# An antibody Fv against a staphylococcal HMA domain

The starting design was an antibody Fv, modelled lying across a helix and the neighboring strands of an HMA domain-containing protein from Staphylococcus. Residues are numbered sequentially along each chain shown.

Target: MNFSEIRISELNTEEQANSLQHRLEKMIGVDEVIVELNDQLVKISFETPTNLNSIEKEIYDDGYKVLG

Starting design: VH: EVQLVQSGAEVKKPGASVKVSCKASGYDISIDWTHWVRQAPGQGLEWIGGIRTDIGKKKYRQKFQGRVTMTADTSTSTVYMELSSLRSEDTAVYYCARYYRFWRYGRTVKVIDVWGQGTLVTVSS VL: DVQVTQSPSSLSASVGDRVTITCRSSQSLESSPGIYALSWYLHKPGKAPQLLIYENTNLASGVPDRFSGSGSGTDFTLTISSLQPEDFATYYCMQNLNGSLTFGQGTKVEIK

Predicted structure:
């Protein structure tokens, strides 16, 4: 089980956060997703086949940017 | 009004299977986890696993892997738990419970908030 | 696996007493700064468990304010400020940090 905290930009509403959370929760291998709207932070636990690259791609595809 | 109503008590012999139903009303069962928790006589609460159908996921505590199957019928708002290869230590009250997700102060909150009434399963020779 | 252990296993107290029950986890339950993935439940024989407290400090709807949660990190306390006759029950802490749930072994509160 792997854990990452991913800071993103342009996450401003609960509706956006719910949508992003649901999108990530559907990924095979994702266990828990917590979105902290005020910190623009995604906390995620995961295992194979999901990896950090696939998570970041989903975030990007949903219209957000991953901040380093 | 959110409610979970479970099927009635069952008596089983060792080696048999049992399937307990949990009918939900007042909410959409597909969007929340439904968890199953049991209590054997004289013992504490023990989490078995859960199912969430909108994301196509099931999760079982490792102790029950290979013996438990959870399914759902969203058209009837009913979740099922089937436990096979029953042993005397599986005698317990089995509860279904809603793992509810909501927003509070800009973050996701998760909690078991509503429980079914419980189903007694007795395994006796 | 996150483990949680309660203390004591049982206690006896009189109506009006202040009662404390502790829960200790094998790792920090902090999910966000100052937020802990710990809940407290009340359970009476023949009834479904009842949520008392979630995220360590938040009272569930309809729960009397004589119940409170405190603590941080790995050490948590449920307090009943003035024990009432209806508070005779077994109390459980539960952790939900990482998608699997773990209950403490329970604390039986007996009223003298």
């Amino acid at each position: 089980m792997n854990f990452s905290e991913i800071r993103i930009s342009e996450l401003n509403t609960e509706e956006q956060a719910n949508s992003l959370q649901h999108r990530l929760e559907k990924m095979i291998g994702v266990d828990e997703v917590i979105v902290e709207l005020n910190d623009q932070l995604v906390k995620i636990s995961f295992e194979t086949p999901t990896n950090l690259n696939s998570i970041e791609k989903e975030i990007y595809d949903d219209g957000y940017k991953v901040l380093g | 009004e959110v409610q979970l109503v479970q099927s009635g008590a069952e008596v089983k012999k060792p080696g048999a299977s049992v399937k307990v139903s949990c009918k939900a009303s007042g909410y959409d069962i597909s969007i929340d986890w439904t968890h199953w928790v049991r209590q054997a006589p004289g013992q504490g609460l023990e989490w078995i696993g859960g199912i969430r159908t909108d994301i196509g996921k099931k999760k079982y505590r490792q102790k029950f892997q290979g013996r438990v199957t959870m399914t759902a019928d969203t058209s009837t708002s009913t979740v099922y738990m089937e436990l096979s290869s029953l042993r005397s230590e599986d005698t317990a009250v089995y509860y279904c419970a809603r793992y509810y997700r909501f927003w509070r102060y800009g973050r996701t909150v998760k909690v078991i908030d509503v429980w079914g009434q419980g189903t007694l399963v007795t395994v006796s020779s | 696996d996150v483990q949680v252990t309660q203390s004591p296993s049982s206690l006896s107290a009189s109506v009006g007493d202040r009662v404390t029950i502790t829960c200790r986890s094998s790792q920090s339950l902090e999910s966000s700064p100052g937020i802990y993935a710990l809940s407290w439940y009340l359970h009476k024989p023949g009834k479904a468990p009842q949520l008392l407290i979630y995220e360590n400090t938040n009272l569930a709807s309809g729960v009397p304010d004589r119940f409170s949660g405190s603590g941080s990190g790995t050490d948590f306390t449920l307090t009943i400020s003035s024990l009432q006759p209806e508070d005779f029950a077994t109390y459980y802490c539960m952790q939900n940090l990482n998608g699997s749930l773990t209950f403490g072994q329970g604390t039986k509160v007996e009223i003298k």

Let us begin with how it sat. From CDR-H2, heavy Arg52 and Lys59 formed salt bridges with target Glu25 and Asp31, respectively. From CDR-H3, heavy Trp103 lay against target Glu14, Ala17, Asn18 and Val35, while heavy Lys110 paired with target Glu32. The light chain reached target Glu36 and Lys43 through CDR-L1.

All structures and effects here are predictions from a model, untested by experiment. Each trial was built on and compared with the best design so far, which we will call the reference.

## CDR-H2 and the edges of the interface

The first trial combined heavy I55F/Y105S. Ile55, in CDR-H2, had rested against target Glu25 and Lys26, while Tyr105, in CDR-H3, only grazed target Asn38. The predicted effect was negative. The variant could not be placed reliably on the target, and neither substitution could be blamed alone.

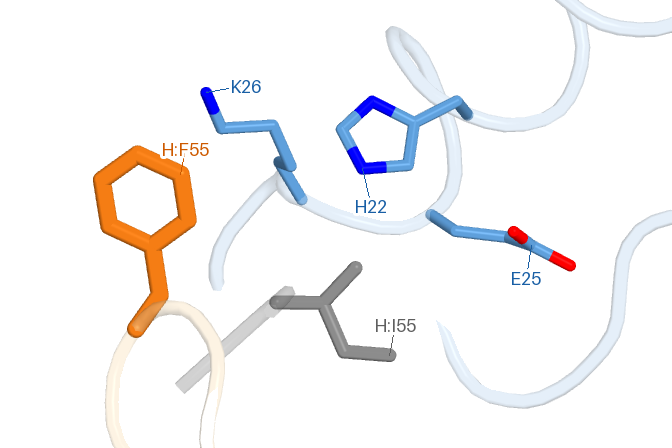
Heavy I55F is laid onto the reference pose near target His22, Glu25 and Lys26, with the old side chain gray, the new one orange and target residues blue. Only one of the repeated predictions is pictured each time, with dashes for its possible hydrogen bonds; some don't hold up in repeat predictions, and the text doesn't count them.

Next, heavy K57E reversed a charge in CDR-H2. The lysine had hydrogen-bonded to the backbone of target Glu25, Met27 and Val30, and leaned on Lys26. The calculation disfavored the substitution. No dependable pose emerged, but glutamate cannot donate hydrogen bonds to backbone carbonyls, which probably made it a poor partner for the end of this helix.

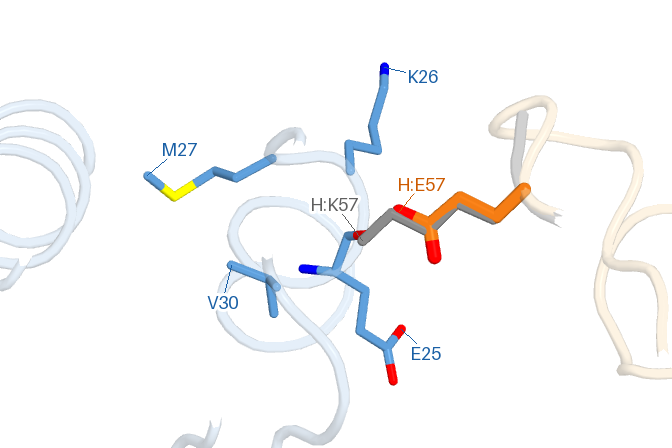
Heavy K57E is overlaid on the reference pose beside target Glu25, Lys26, Met27 and Val30.

In CDR-L3, light N96F replaced an asparagine that had no lasting contact with the target. This variant was predicted to bind more weakly. Its placement was uncertain, and the contacts offered no explanation.

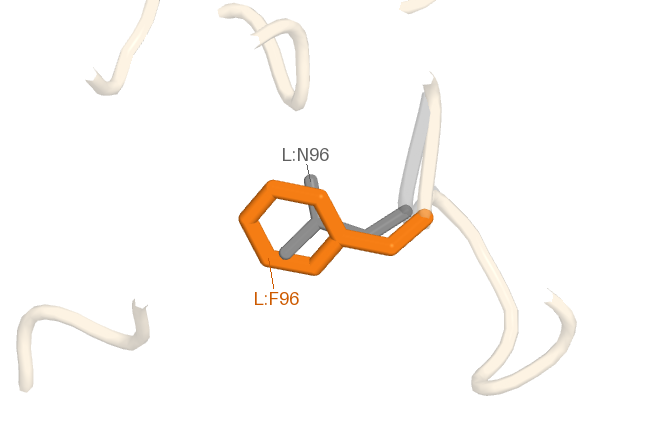
Light N96F is laid onto the reference pose, with no target residue near enough to draw.

Back in CDR-H2, heavy D54Y put an aromatic ring where an aspartate had just brushed target His22. The modelled interaction got weaker. The pose was unresolved, so we can only suspect that the added bulk or the lost charge mattered.

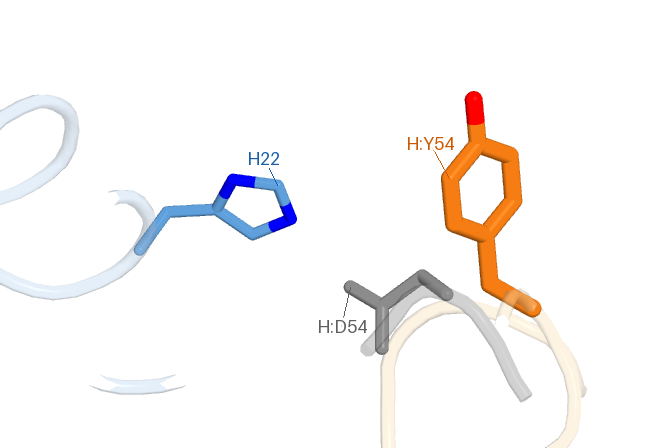
Heavy D54Y is superimposed on the reference pose next to target His22.

Heavy K58T changed a lysine in the same loop that made no consistent target contact. It was expected to hurt. The model settled on no clear binding arrangement, and there was no lost contact to account for the result.

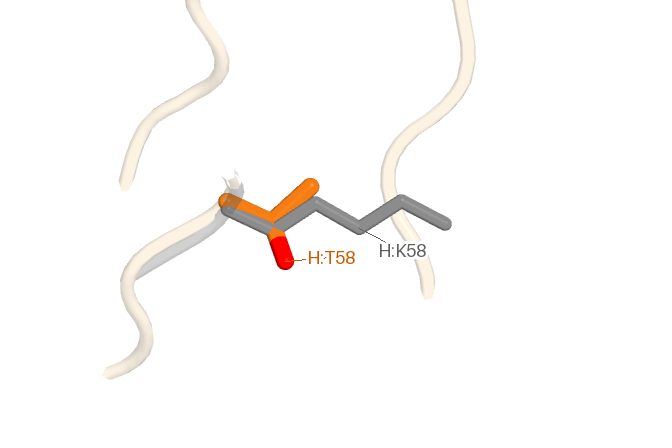
Heavy K58T is shown with no target residue close enough to include.

With heavy D54R, the aspartate at the fringe of target His22 became a long, positive side chain. The predicted effect was negative, again without a trustworthy pose. Arginine and tyrosine are both larger than aspartate and both lack its negative charge, so either explanation remained open. The starting design was still the reference.

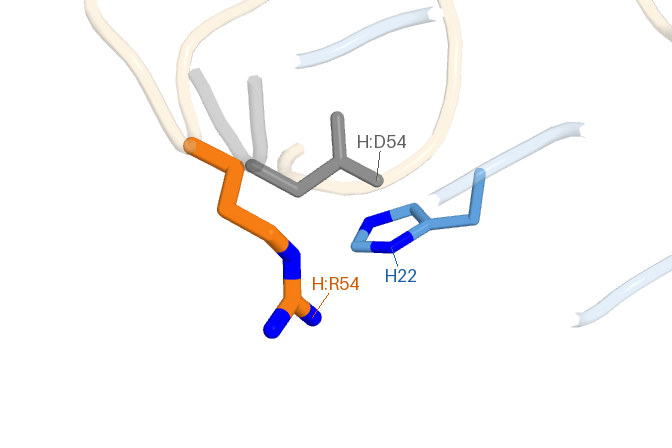
Heavy D54R is overlaid on the reference pose beside target His22.

## CDR-H3 and CDR-L3, facing target Gln21 and Glu32

Now we move to CDR-H3, where heavy R101N replaced an arginine that only skimmed target Gln21 and Glu25. The calculation favored it, and this variant became the reference. Asn101 hydrogen-bonded to target Gln21. Elsewhere in the loop, heavy Tyr99 gained a hydrogen bond to target Glu32, and heavy Thr108 gained packing against target Ile34 and a backbone-to-backbone hydrogen bond with Val35. The shorter side chain may have let the loop settle against the target's strand.

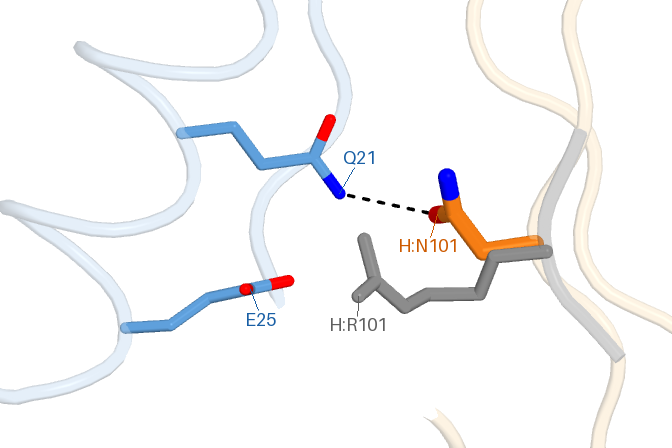
Heavy R101N is shown with target Gln21 and Glu25.

Light N98P/L101K changed two positions in CDR-L3. Asn98 had made only glancing contact with target Met1, Glu32 and Ser45, and Leu101 had no regular partner on the target. The modelled interaction got much stronger, and both substitutions were carried forward.

Pro98 nestled against target Glu32 and Ser45, and Lys101 formed a salt bridge with Glu32. That glutamate also gained a salt bridge from heavy Lys59 and packing from heavy Tyr99, while the backbone of light Gly99 bonded to target Asp31. Heavy Lys110, meanwhile, let go of target Glu32 and Val33. Proline may have stiffened the loop while lysine supplied a complementary charge, but the trial could not divide the credit.

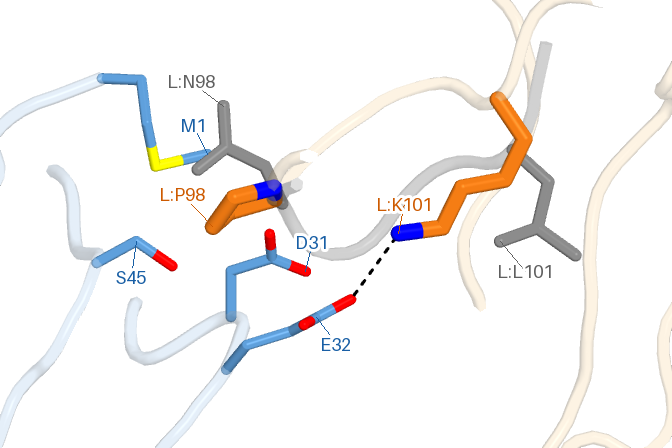
Light N98P/L101K is shown with target Met1, Asp31, Glu32 and Ser45.

## Around target His22 and Asn38

Heavy I55V trimmed one carbon from a side chain that by now lay against target His22, Glu25 and Lys26. Predicted binding was about the same, so the reference kept isoleucine. Valine held on to Lys26 alone, and heavy Asp54 lost a hydrogen bond to target His22. New packing by heavy Arg52 on target Glu25, and by heavy Lys57 on target Ile28, may have compensated.

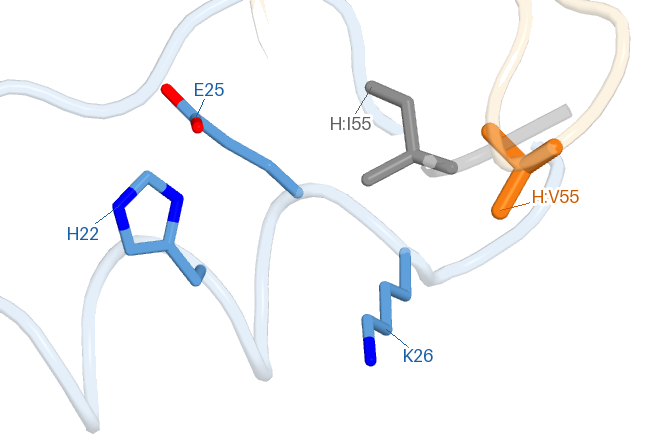
Heavy I55V appears beside target His22, Glu25 and Lys26.

In heavy Y105T, threonine replaced the ring that grazed target Asn38. The predicted effect was essentially neutral, and the reference stood. Threonine made equally marginal contact, suggesting that the ring had contributed little.

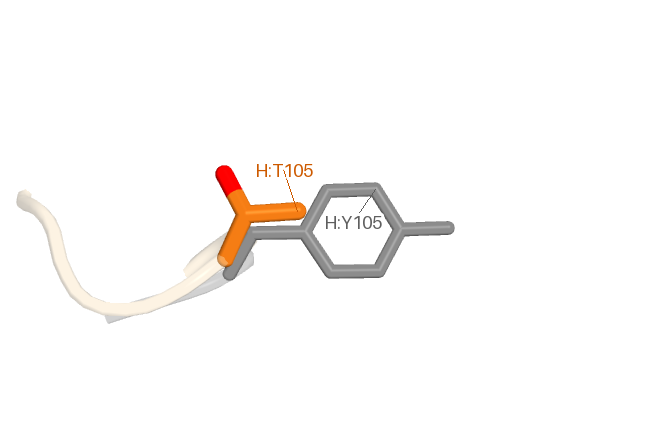
Heavy Y105T is shown with no target residue in drawing range.

Heavy D54T then exchanged the aspartate, which in this reference hydrogen-bonded to target His22, for a small neutral residue. The variant was predicted to bind far more weakly and could not be positioned with confidence. Bulk alone could hardly explain this result. Since tyrosine, arginine and threonine were all disfavored, the likelier reading was that the carboxylate itself mattered, for meeting the histidine or shaping the loop.

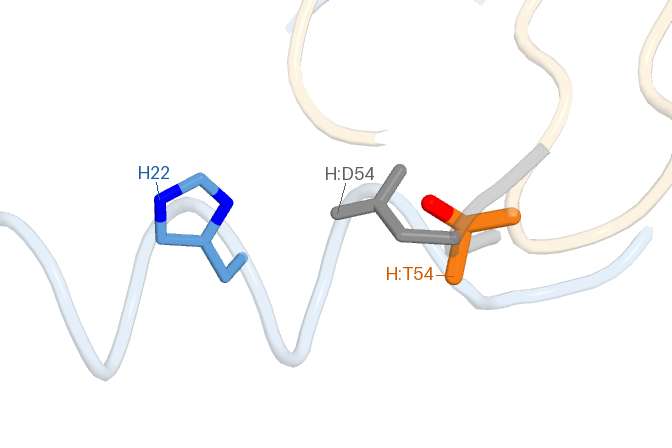
Heavy D54T appears next to target His22.

Heavy Y105N put an amide in place of the tyrosine at the edge of target Asn38. This substitution was expected to help, and it joined the reference. Yet asparagine also scarcely reached Asn38, so the contacts did not explain the gain. Because threonine had made no real difference, something beyond smaller size, perhaps a preference in loop conformation, seemed to be involved.

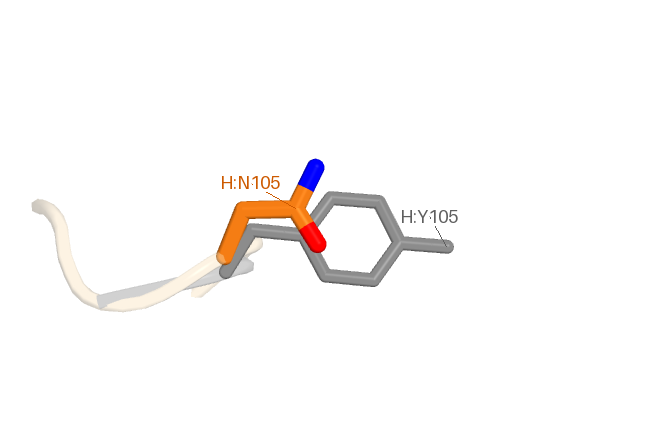
Heavy Y105N is shown with no target residue near enough to draw.

## Along the strand from target Glu32 to Glu36

Consider now heavy K110Y, in CDR-H3. At this stage the lysine formed a salt bridge with target Glu25 and lay against Glu32 and Ile34. The calculation strongly disfavored the substitution. Tyrosine kept that packing and hydrogen-bonded to target Gln21, Glu25 and the backbone of Val33. However, the salt bridge was gone, heavy Asp54 lost its bond to target His22, and heavy Ile55 came away from target Glu25. The new hydrogen bonds apparently could not make up for a missing positive charge between acidic residues and a loosened CDR-H2.

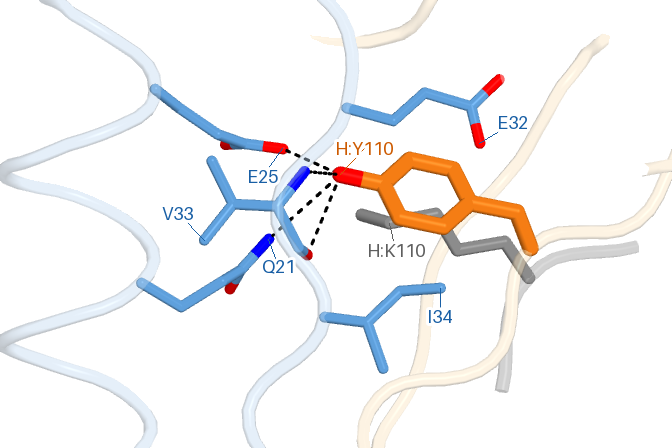
Heavy K110Y is shown among target Gln21, Glu25, Glu32, Val33 and Ile34.

In CDR-L1, light S32E replaced a serine that hydrogen-bonded to both target Glu36 and Lys43. The modelled interaction got much weaker. The glutamate made a salt bridge with Lys43, but it also sat close to the negative charge of Glu36. Light Ser31 lost its backbone bond to target Lys43 and heavy Thr108 left target Ile34, although heavy Lys110 regained bonds to target Glu32 and Val33. Repulsion probably outweighed the gains: a hydroxyl can serve both of these oppositely charged neighbors, whereas a carboxylate suits only one.

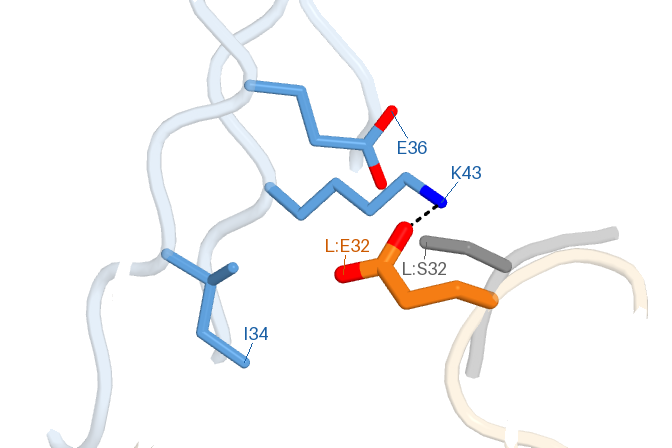
Light S32E is shown with target Ile34, Glu36 and Lys43.

Heavy R107Y changed a CDR-H3 arginine that rested against target Glu36. The predicted effect was negative. Tyrosine still lay on Glu36, and heavy Lys110 gained a bond to the backbone of target Val33, but heavy Thr108 lost its packing with target Ile34. That shift, or the removal of positive charge near the glutamate, may have been the cost.

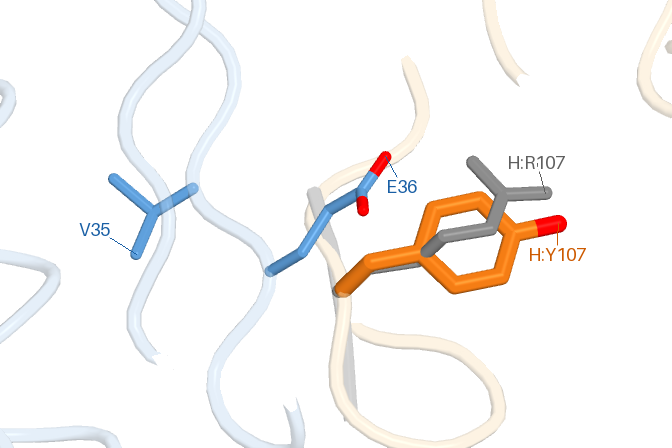
Heavy R107Y appears beside target Val35 and Glu36.

Heavy Y99L put leucine in place of the CDR-H3 tyrosine that both pressed against target Glu32 and hydrogen-bonded to it. This variant was predicted to bind much more weakly. Leucine made no sustained target contact, and light Lys101 lost its salt bridge to Glu32 as well. The tyrosine plausibly held the glutamate where the light chain could reach it.

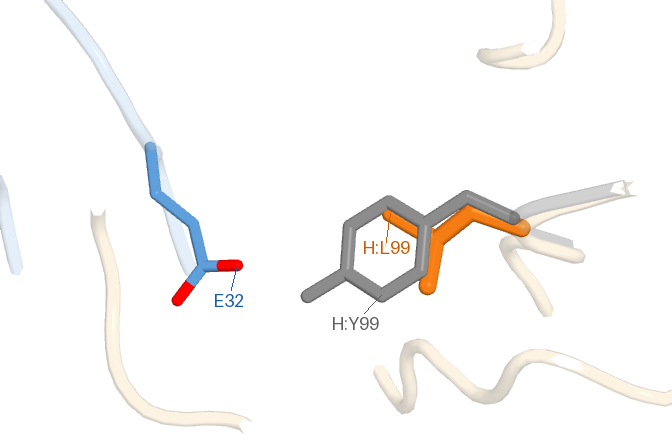
Heavy Y99L is shown with target Glu32.

## The whole interface

The best design in the series carried heavy R101N/Y105N and light N98P/L101K. It was predicted to bind far more tightly than the start, and its interface was modelled with confidence.

Final design: VH: EVQLVQSGAEVKKPGASVKVSCKASGYDISIDWTHWVRQAPGQGLEWIGGIRTDIGKKKYRQKFQGRVTMTADTSTSTVYMELSSLRSEDTAVYYCARYYNFWRNGRTVKVIDVWGQGTLVTVSS VL: DVQVTQSPSSLSASVGDRVTITCRSSQSLESSPGIYALSWYLHKPGKAPQLLIYENTNLASGVPDRFSGSGSGTDFTLTISSLQPEDFATYYCMQNLPGSKTFGQGTKVEIK

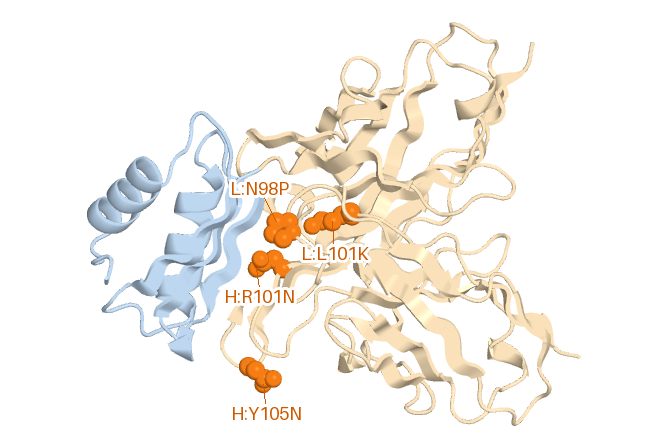
The final complex shows the target in pale blue and the binder in pale orange, with side chains that differ from the start as orange spheres.

So what did this target want from a binder? The predictions favored positive side chains facing its acidic residues: heavy Arg52 and Lys110 at target Glu25, heavy Lys59 at target Asp31, and light Lys101 at target Glu32. Around Glu32 they also favored the ring and hydroxyl of heavy Tyr99, along with light Pro98, which was tested only together with light Lys101.

Along the helix, the preferred residues were an aspartate at heavy 54 for target His22, a branched aliphatic residue at heavy 55, a lysine at heavy 57 for the target backbone, and a short amide at heavy 101 for target Gln21. Heavy Trp103 supplied broad packing, and heavy Gly106 and Thr108 supplied backbone hydrogen bonds, though none of these was varied. Toward target Glu36 and Asn38, the calculation favored serine at light 32, arginine at heavy 107 and, for unclear reasons, asparagine at heavy 105.

The predictions argued against placing an acid beside target Glu36 or the carbonyls at the helix end, giving up heavy Asp54 or Tyr99, and trading the positive charges at heavy 107 and 110 for tyrosine, even where the ring brought new hydrogen bonds.